# Designing a minibinder against an EAL domain protein

The target is an EAL domain-containing protein from Oscillatoriales, and the sequence used here may be only one domain of it. The site combines a largely nonpolar helical face, the edge of a neighboring strand, and nearby charged side chains.

Target sequence: MRFYHLDPFLHGTTAIGEWVLQTACTQNKAWQDALQPDLRVAVKFSVRQFQQFNLVQMVTNCLKKTGLSQKYLELEITETTAMQDVDYTTKILRDLQNMGVQIVLDDFGTGYCSLSYLTKFPLNILKIDKSFVSGLTTDPCERAIANAVAMLGRDLNLSVVAEGVETNDVRLRGQRSEKDGG

The binder has 64 residues, with two helices followed by two strands.

Starting binder sequence: REEVRKSFREIKGEPREEFRELVRELIEDSDGDPEEIREIEEEADEASIEVKFLDSDESLFLPL

Predicted structure:
């Protein structure tokens, strides 16, 4: 059946990830050159994209081709994606963060990520799943958990964002770290 | 910033059309393999580009 490898995994799904990343960086660079706004562009990686062999090089090449400064690029992965292979995730995120890009863990609270892995992953932003937010007014237990996550983010120097209040509309992002740059 | 929003509205259709053409070509290259087509369609459905304004909490999504 499939005794050989086979048709490569590097076909259509790899091209999609490259196109999306290239397009996002190109457009943000064009806006910065023309208007000089402070914009960050965020690209979400699927499990397949995150697991691909050359992910770090692909990101590096894209930033070089577009000229976008790495600090204006955010890369997002879900909790489920991060937990597929914790050692691999830690290595890749460290390489990406050393490059200077912002790392976002998305949909936190929908998976099985232990707090110990949260301290191991090199992250910048933690997005709380909208299901936590929708229960804040009616469920004291969920409110307490959300508050605990926000406090943990503060202690780990993570920006914590509550998703679900800005779907296609502008709304409050979660707590940003309110540190003075001091 | 209003100029960025105006630019965002003006280009909104162009990336979508380019992306859909890419996906169409990838599906054609799969020669009708249903598993490969499903994987391409799943990746396309998950693709998104979010633009975040650093001077506010505002974000825009470029639909693909």
């Amino acid at each position: 059946m499939r005794f050989y490898h086979l048709d490569p995994f590097l076909h259509g799904t790899t091209a999609i990830g490259e196109w999306v990343l290239q397009t996002a960086c190109t457009q943000n660079k064009a806006w910065q050159d023309a208007l000089q706004p402070d914009l960050r562009v965020a690209v979400k990686f699927s499990v397949r994209q995150f697991q691909q062999f050359n992910l770090v090089q692909m990101v590096t090449n894209c930033l070089k081709k577009t000229g976008l400064s790495q600090k204006y690029l955010e890369l997002e992965i879900t909790e489920t994606t991060a937990m597929q292979d914790v050692d691999y995730t830690t290595k890749i995120l460290r390489d990406l963060q050393n490059m200077g890009v912002q790392i976002v863990l998305d949909d936190f609270g929908t998976g099985y990520c232990s707090l110990s892995y949260l301290t191991k992953f090199p992250l910048n932003i933690l997005k709380i799943d909208k299901s936590f937010v929708s229960g804040l007014t009616t469920d004291p237990c969920e409110r307490a958990i959300a508050n605990a996550v926000a406090m943990l983010g503060r202690d780990l120097n993570l920006s914590v964002v509550a998703e679900g209040v800005e779907t296609n509309d502008v709304r409050l992002r979660g707590q940003r770290s309110e540190k003075d740059g001091g | 910033r209003e100029e960025v929003r105006k630019s965002f509205r003006e280009i909104k259709g162009e990336p979508r059309e380019e992306f859909r053409e890419l996906v169409r070509e990838l599906i054609e290259d799969s020669d009708g393999d249903p598993e490969e087509i499903r994987e391409i369609e799943e990746e396309a459905d998950e693709a998104s580009i979010e633009v975040k304004f650093l001077d506010s909490d505002e974000s825009l999504f470029l639909p693909l």

At the start, the binder's first helix lies along target I16, W19 and W31, its second helix reaches target R48, and its first strand pairs with the target's backbone at R40 and A42. All structures and outcomes here come from calculation, and none has been measured in an experiment. Every change is made in the binder, and each design is built from and compared with the best design so far.

## L54→R

Binder L54, in a loop, rests against target D38 and R40. What does arginine do there? Predicted binding is about the same, so the starting design stays. R54 forms a salt bridge with target D38 but leaves R40, and the gain and loss may cancel.

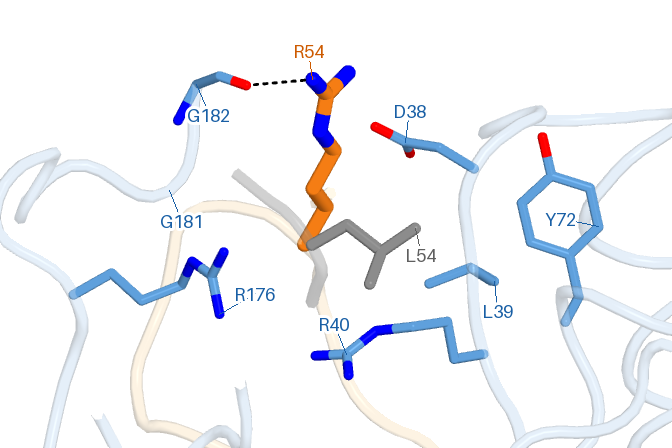
L54→R near target D38 and R40, with the old side chain in gray, the new one in orange and target residues in blue. Dashes in these pictures mark polar contacts in a single prediction; the discussion ignores those that don't recur across predictions.

## F19→V, L26→M and A47→S

In the first helix, binder F19 touches target I16 and W19, and binder L26 touches target G12, A15 and I16. Loop residue A47 only grazes target V20. How do valine, methionine and serine fare? The design scores far below the start, and no reliable bound structure emerges. Shrinking the aromatic ring may weaken the nonpolar patch, but the three effects cannot be separated.

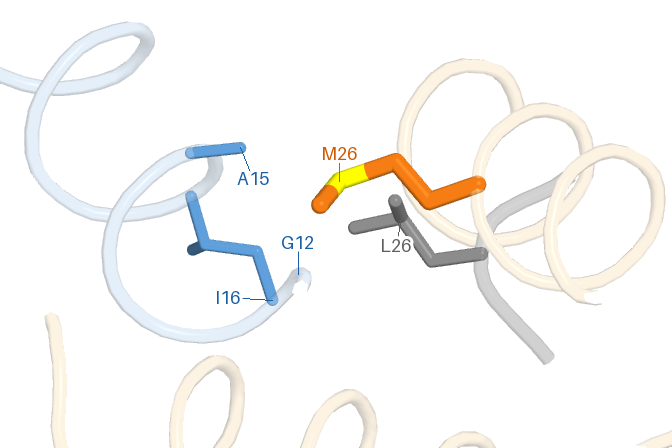
L26→M with target G12, A15 and I16.

## V4→I and E43→D

Binder V4, in the first helix, sits against target W31, L35 and L39. E43, in the second, touches target T13 and I16, hydrogen bonds to S46 and forms a salt bridge with R48. What follows from enlarging one and shortening the other? The pair is predicted to bind more tightly, and both changes are carried forward.

I4 keeps the same partners, while D43 gives up only target I16. Isoleucine may fill the nonpolar surface better, or aspartate may hold its polar partners with less flexibility. Neither is tested alone.

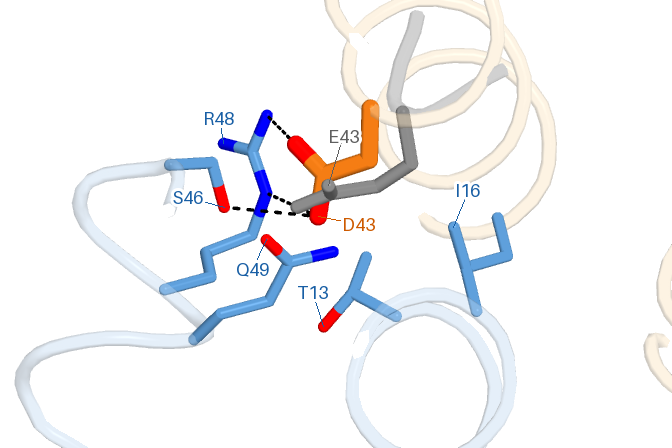
E43→D among target T13, I16, S46, R48 and Q49.

## K52→A

Binder K52, on the first strand, hydrogen bonds through its backbone to target R40, leans on R40 and E74, and forms a salt bridge with E74, though it lies near the like charge of K127. Is alanine enough? The calculation disfavors it. A52 keeps the backbone bond but loses the side-chain contacts, suggesting that lysine's reach and charge add something to strand pairing.

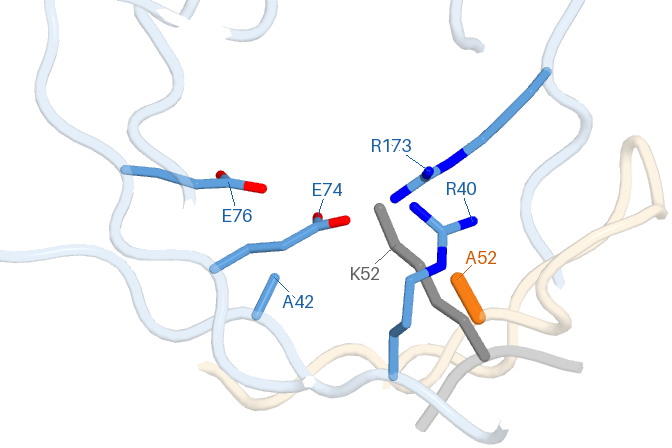
K52→A beside target R40, E74 and E76.

## E18→K and V23→Y

Both positions are in the binder's first helix, where E18 lies against target W19 and V23 just brushes target I16. What do lysine and tyrosine bring? Predicted binding is weaker. K18 hardly reaches the tryptophan and Y23 finds no lasting partner. Binder L64 also loses target W19, and binder I49 loses target V20, so the pair may loosen the fit along this helix.

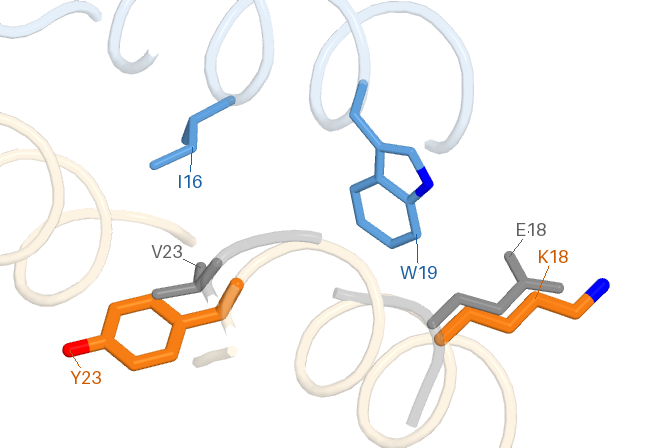
E18→K and V23→Y near target I16 and W19.

## I49→L

Binder I49, on the first strand, nestles against target V20, T23 and A24. Does its isomer behave alike? The change is expected to hurt. L49 retains target T23 and A24 but loses V20. Isoleucine branches closer to the backbone, which probably suits both the strand and the shape of this surface.

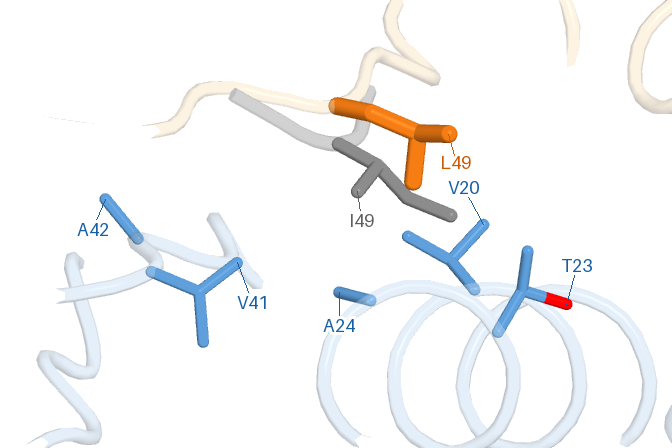
I49→L against target V20, T23 and A24.

## D57→Y

Binder D57 is in the loop between the strands and touches target R171. What happens with an aromatic ring here? The design scores below the best design so far. Y57 instead lies against target R173 and makes a backbone hydrogen bond to it. These contacts look reasonable and do not explain the drop.

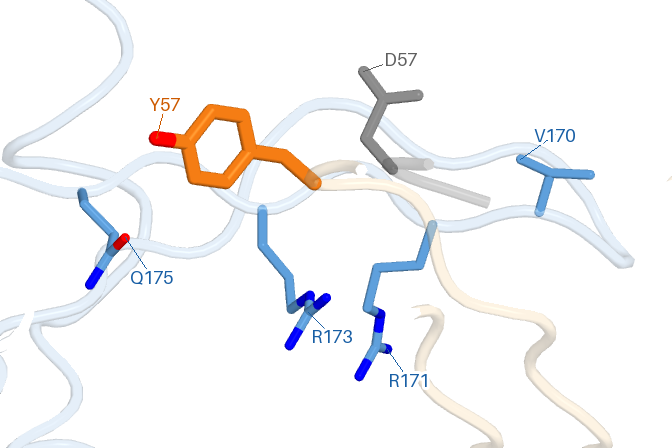
D57→Y near target R171 and R173.

## E36→M, E39→D and E42→I

In the binder's second helix, E36 has no regular target partner, E39 touches target R48, and E42 forms a salt bridge with that arginine. How does the helix respond to these replacements? The calculation strongly disfavors them and cannot place the binder with confidence. Isoleucine cannot make the salt bridge, a plausible cause, although the other changes may contribute.

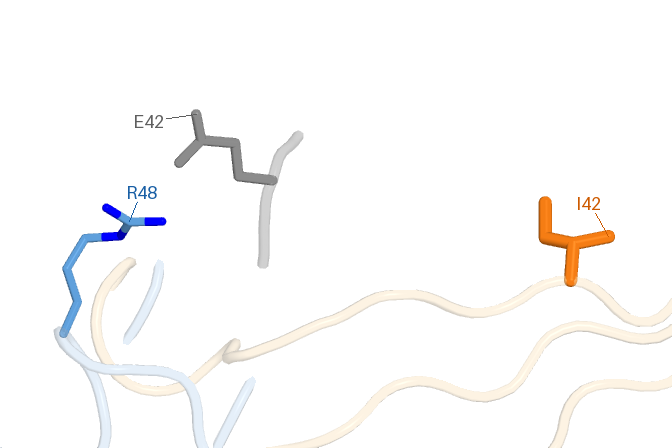
E42→I beside target R48, with the variant laid onto the earlier design's pose.

## F53→L and L54→H

Binder F53, on the first strand, contacts target L39, and L54 contacts target D38 and R40. What do leucine and histidine do in their places? The design scores about level with the best design so far and is not kept. L53 only skims target Q36 and L39, and H54 has no persistent contact, so these side chains seem to contribute little.

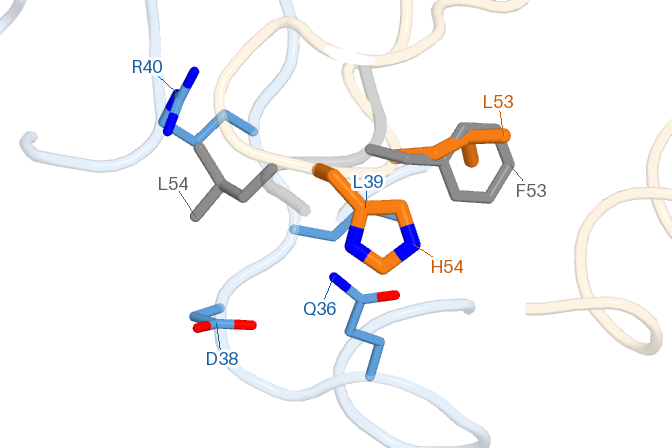
F53→L and L54→H near target Q36, D38, L39 and R40.

## L26→Y, D43→Q and L64→V

Binder L26 covers target G12, A15 and I16. D43 engages target T13, S46 and R48, and the last residue, L64, touches target W19. What is the combined effect? Predicted binding is much weaker, with no dependable model of the complex. Tyrosine may crowd the helix, glutamine lacks the charge for a salt bridge, and valine has less reach. Any of these could be responsible.

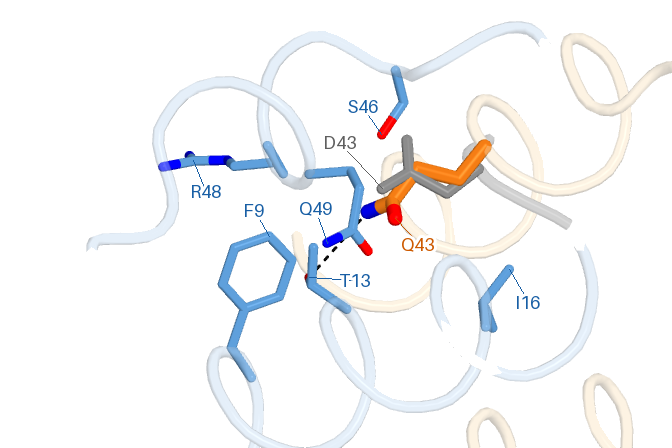
D43→Q with target T13, S46, R48 and Q49.

## S30→D and E46→F

Binder S30, in the first helix, makes no consistent target contact, and E46, in the second, lightly touches target S46. How do aspartate and phenylalanine compare? The design scores far below the best design so far.

D30 remains unengaged, while F46 meets target T13, I16, S46 and Q49. However, binder E42 loses its salt bridge to target R48 as binder E36 gains one, and binder D43 leaves target T13. The ring may displace the second helix, so added contacts need not mean a better fit.

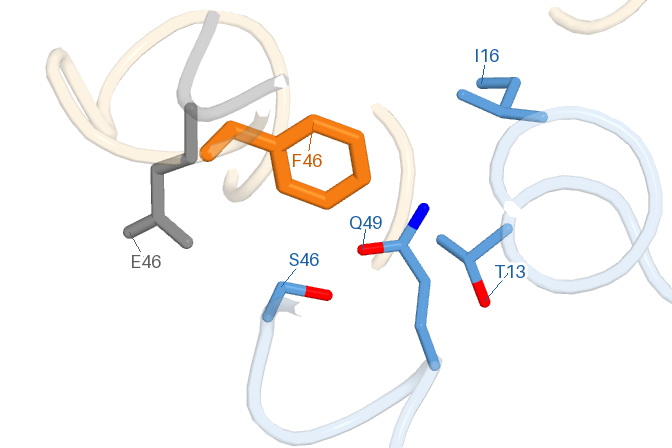
E46→F among target T13, I16, S46 and Q49.

## L22→S, D31→I and E36→F

Binder L22, in the first helix, rests on target W19. Neither loop residue D31 nor second-helix E36 has a stable target partner. What comes of redistributing the nonpolar side chains? It is expected to hurt greatly. S22 scarcely meets target W19, I31 stays unengaged and F36 reaches target G12. Binder I49 also loses target V20 and T23. Uncovering the tryptophan may be part of the cost.

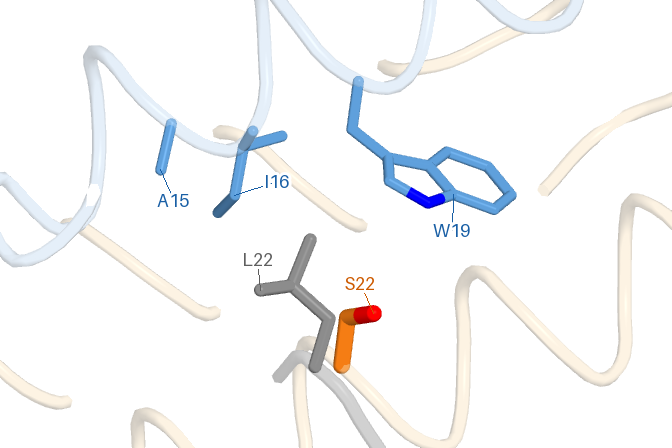
L22→S near target A15, I16 and W19.

## F19→E and K52→I

Binder F19 now lies against target I16, W19 and V20, while K52 pairs with the backbone of target R40 and the charge of E74. What if one gains a charge and the other loses one? The design is predicted to bind much more weakly. E19 retains only target W19. I52 keeps the backbone bond and touches target R40 and R173, but loses the salt bridge. An acid against a nonpolar patch probably adds to the kind of loss seen with K52→A.

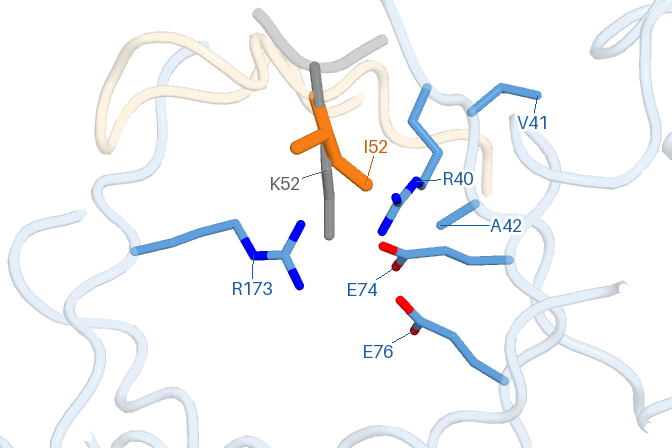
K52→I beside target R40, E74 and R173.

## S30→G and A47→H

Binder S30 has no settled target contact, and A47 is just within reach of target V20. Do these lightly engaged positions matter? The pair is strongly disfavored, and the calculation finds no convincing binding arrangement. The old contacts offer little explanation. Glycine could destabilize the binder's helix, or histidine could be too large for the space.

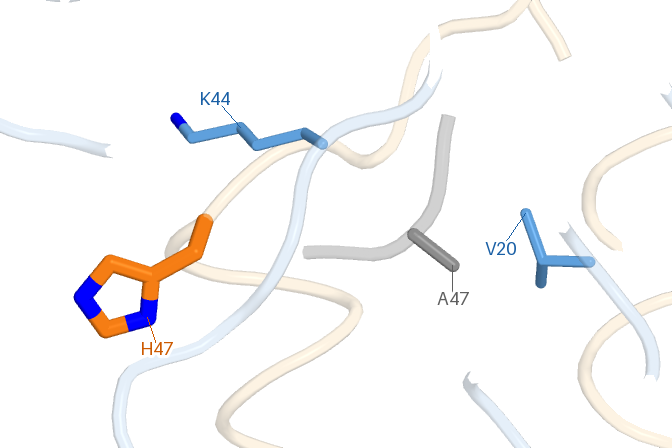
A47→H near target V20 and K44, with the variant laid onto the earlier design's pose.

## R1→S

The binder's first residue, R1, makes only glancing contact with target Q36. What does a small, neutral side chain do? The change is favored by the calculation and is carried forward. S1 touches target Q36 just as lightly, while binder D43 gains a hydrogen bond to target Q49 elsewhere. Nothing local accounts for the improvement.

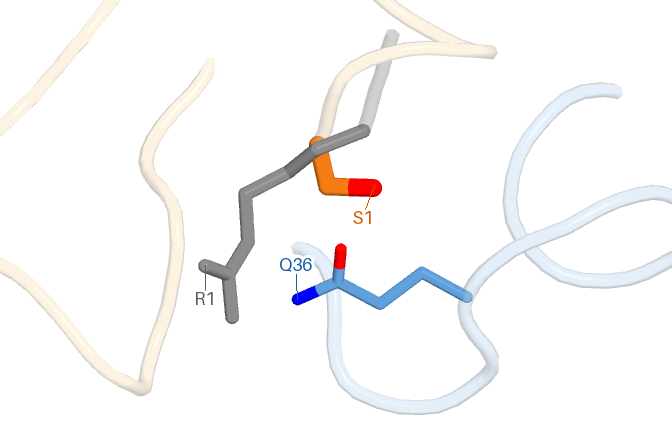
R1→S next to target Q36.

## I40→S and V51→A

Binder I40, in the second helix, brushes target T13 and I16. V51, on the first strand, sits against target W31 and L39. What happens when both shrink? Predicted binding is far weaker, and the binder's position is no longer well defined. Alanine may leave a gap beside target W31, and serine may weaken the binder's own core.

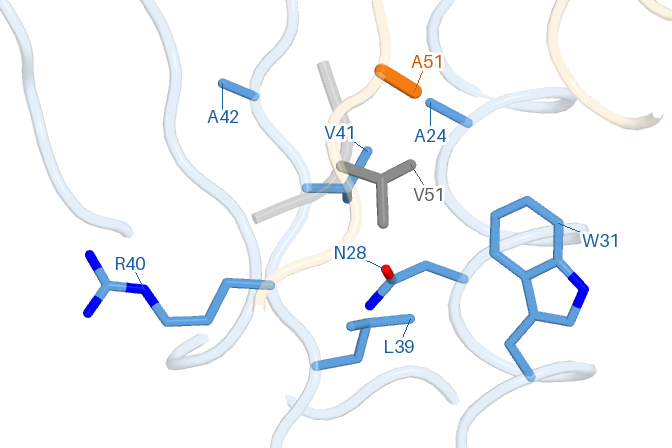
V51→A near target W31 and L39, with the variant laid onto the earlier design's pose.

## I11→F, E14→R and P15→S

Along the binder's first helix, I11 contacts target Q27 and W31, E14 has no fixed partner, and P15 grazes target W19. How does this stretch take three changes? The design scores above the best design so far, and all three are carried forward.

F11 adds target T23 to the earlier contacts, R14 hydrogen bonds to target Q27, and S15 lightly touches target W19 and T23. Broader aromatic coverage, the new bond and the removal of a helix-straining proline could each help, but their shares are unknown.

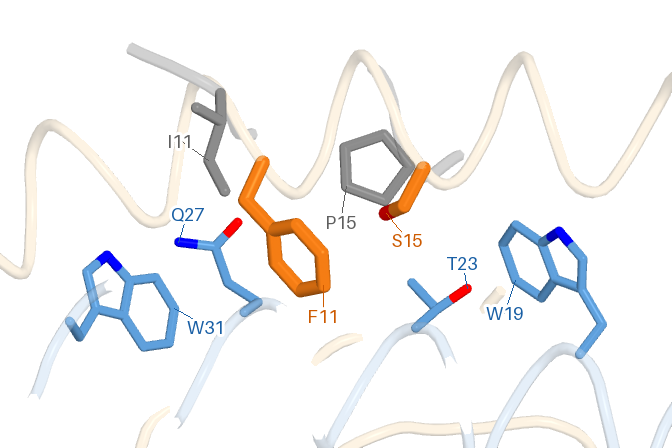
I11→F and P15→S along target W19, T23, Q27 and W31.

## D57→L

In the best design so far, binder D57 lies against target R173 and makes a backbone hydrogen bond to it. What does leucine do in this loop? Predicted binding is essentially unchanged, and aspartate stays. L57 preserves both interactions, suggesting that the negative charge is dispensable and leaving the earlier tyrosine result unexplained.

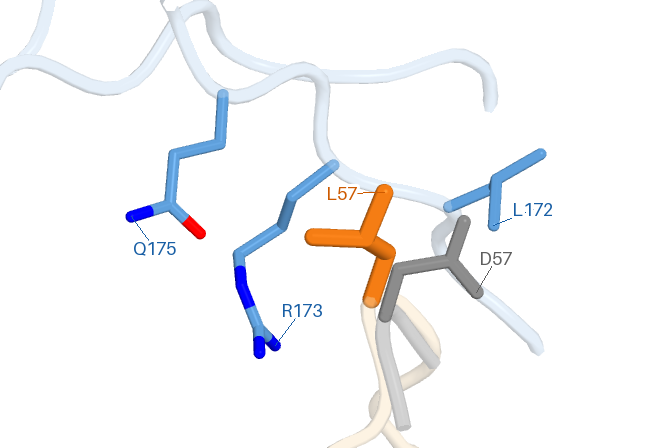
D57→L beside target L172, R173 and Q175.

## The final design

The best design overall carries R1→S, V4→I, I11→F, E14→R, P15→S and E43→D. It scores far above the start, and its interface is predicted with confidence.

Final binder sequence: SEEIRKSFREFKGRSREEFRELVRELIEDSDGDPEEIREIEEDADEASIEVKFLDSDESLFLPL

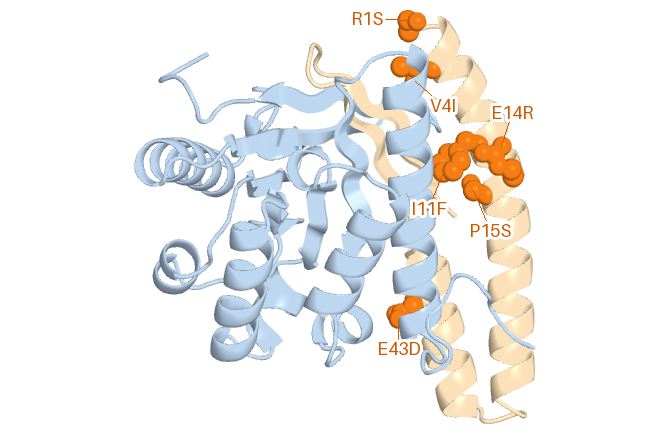
The whole final complex, with the target in pale blue, the binder in pale orange and side chains that differ from the start as orange spheres.

## What this target wants from a binder

The predictions favor nonpolar coverage of the target's helical face. Binder I4, F8, F11 and V51 cover the region around target W31 and L39, while binder F19, L22 and L26 cover the region around target I16 and W19. Shape counts too: binder position 49 prefers isoleucine to leucine beside target V20.

Around that surface, the favored design matches polar partners. Binder E42 and D43 offer acids to target R48, binder K52 offers a long, positive side chain to target E74, and binder R14 hydrogen bonds to target Q27. The binder's strands pair with the target's backbone at R40, A42, D169 and R171.

The calculations argue against shrinking or charging the nonpolar anchors, removing those salt bridges, or adding bulk at binder positions 46 and 47, although most of this evidence comes from combined changes. Binder positions 53 and 54 appear tolerant, position 57 accepts leucine but fares worse with tyrosine, and position 1 favors serine over arginine.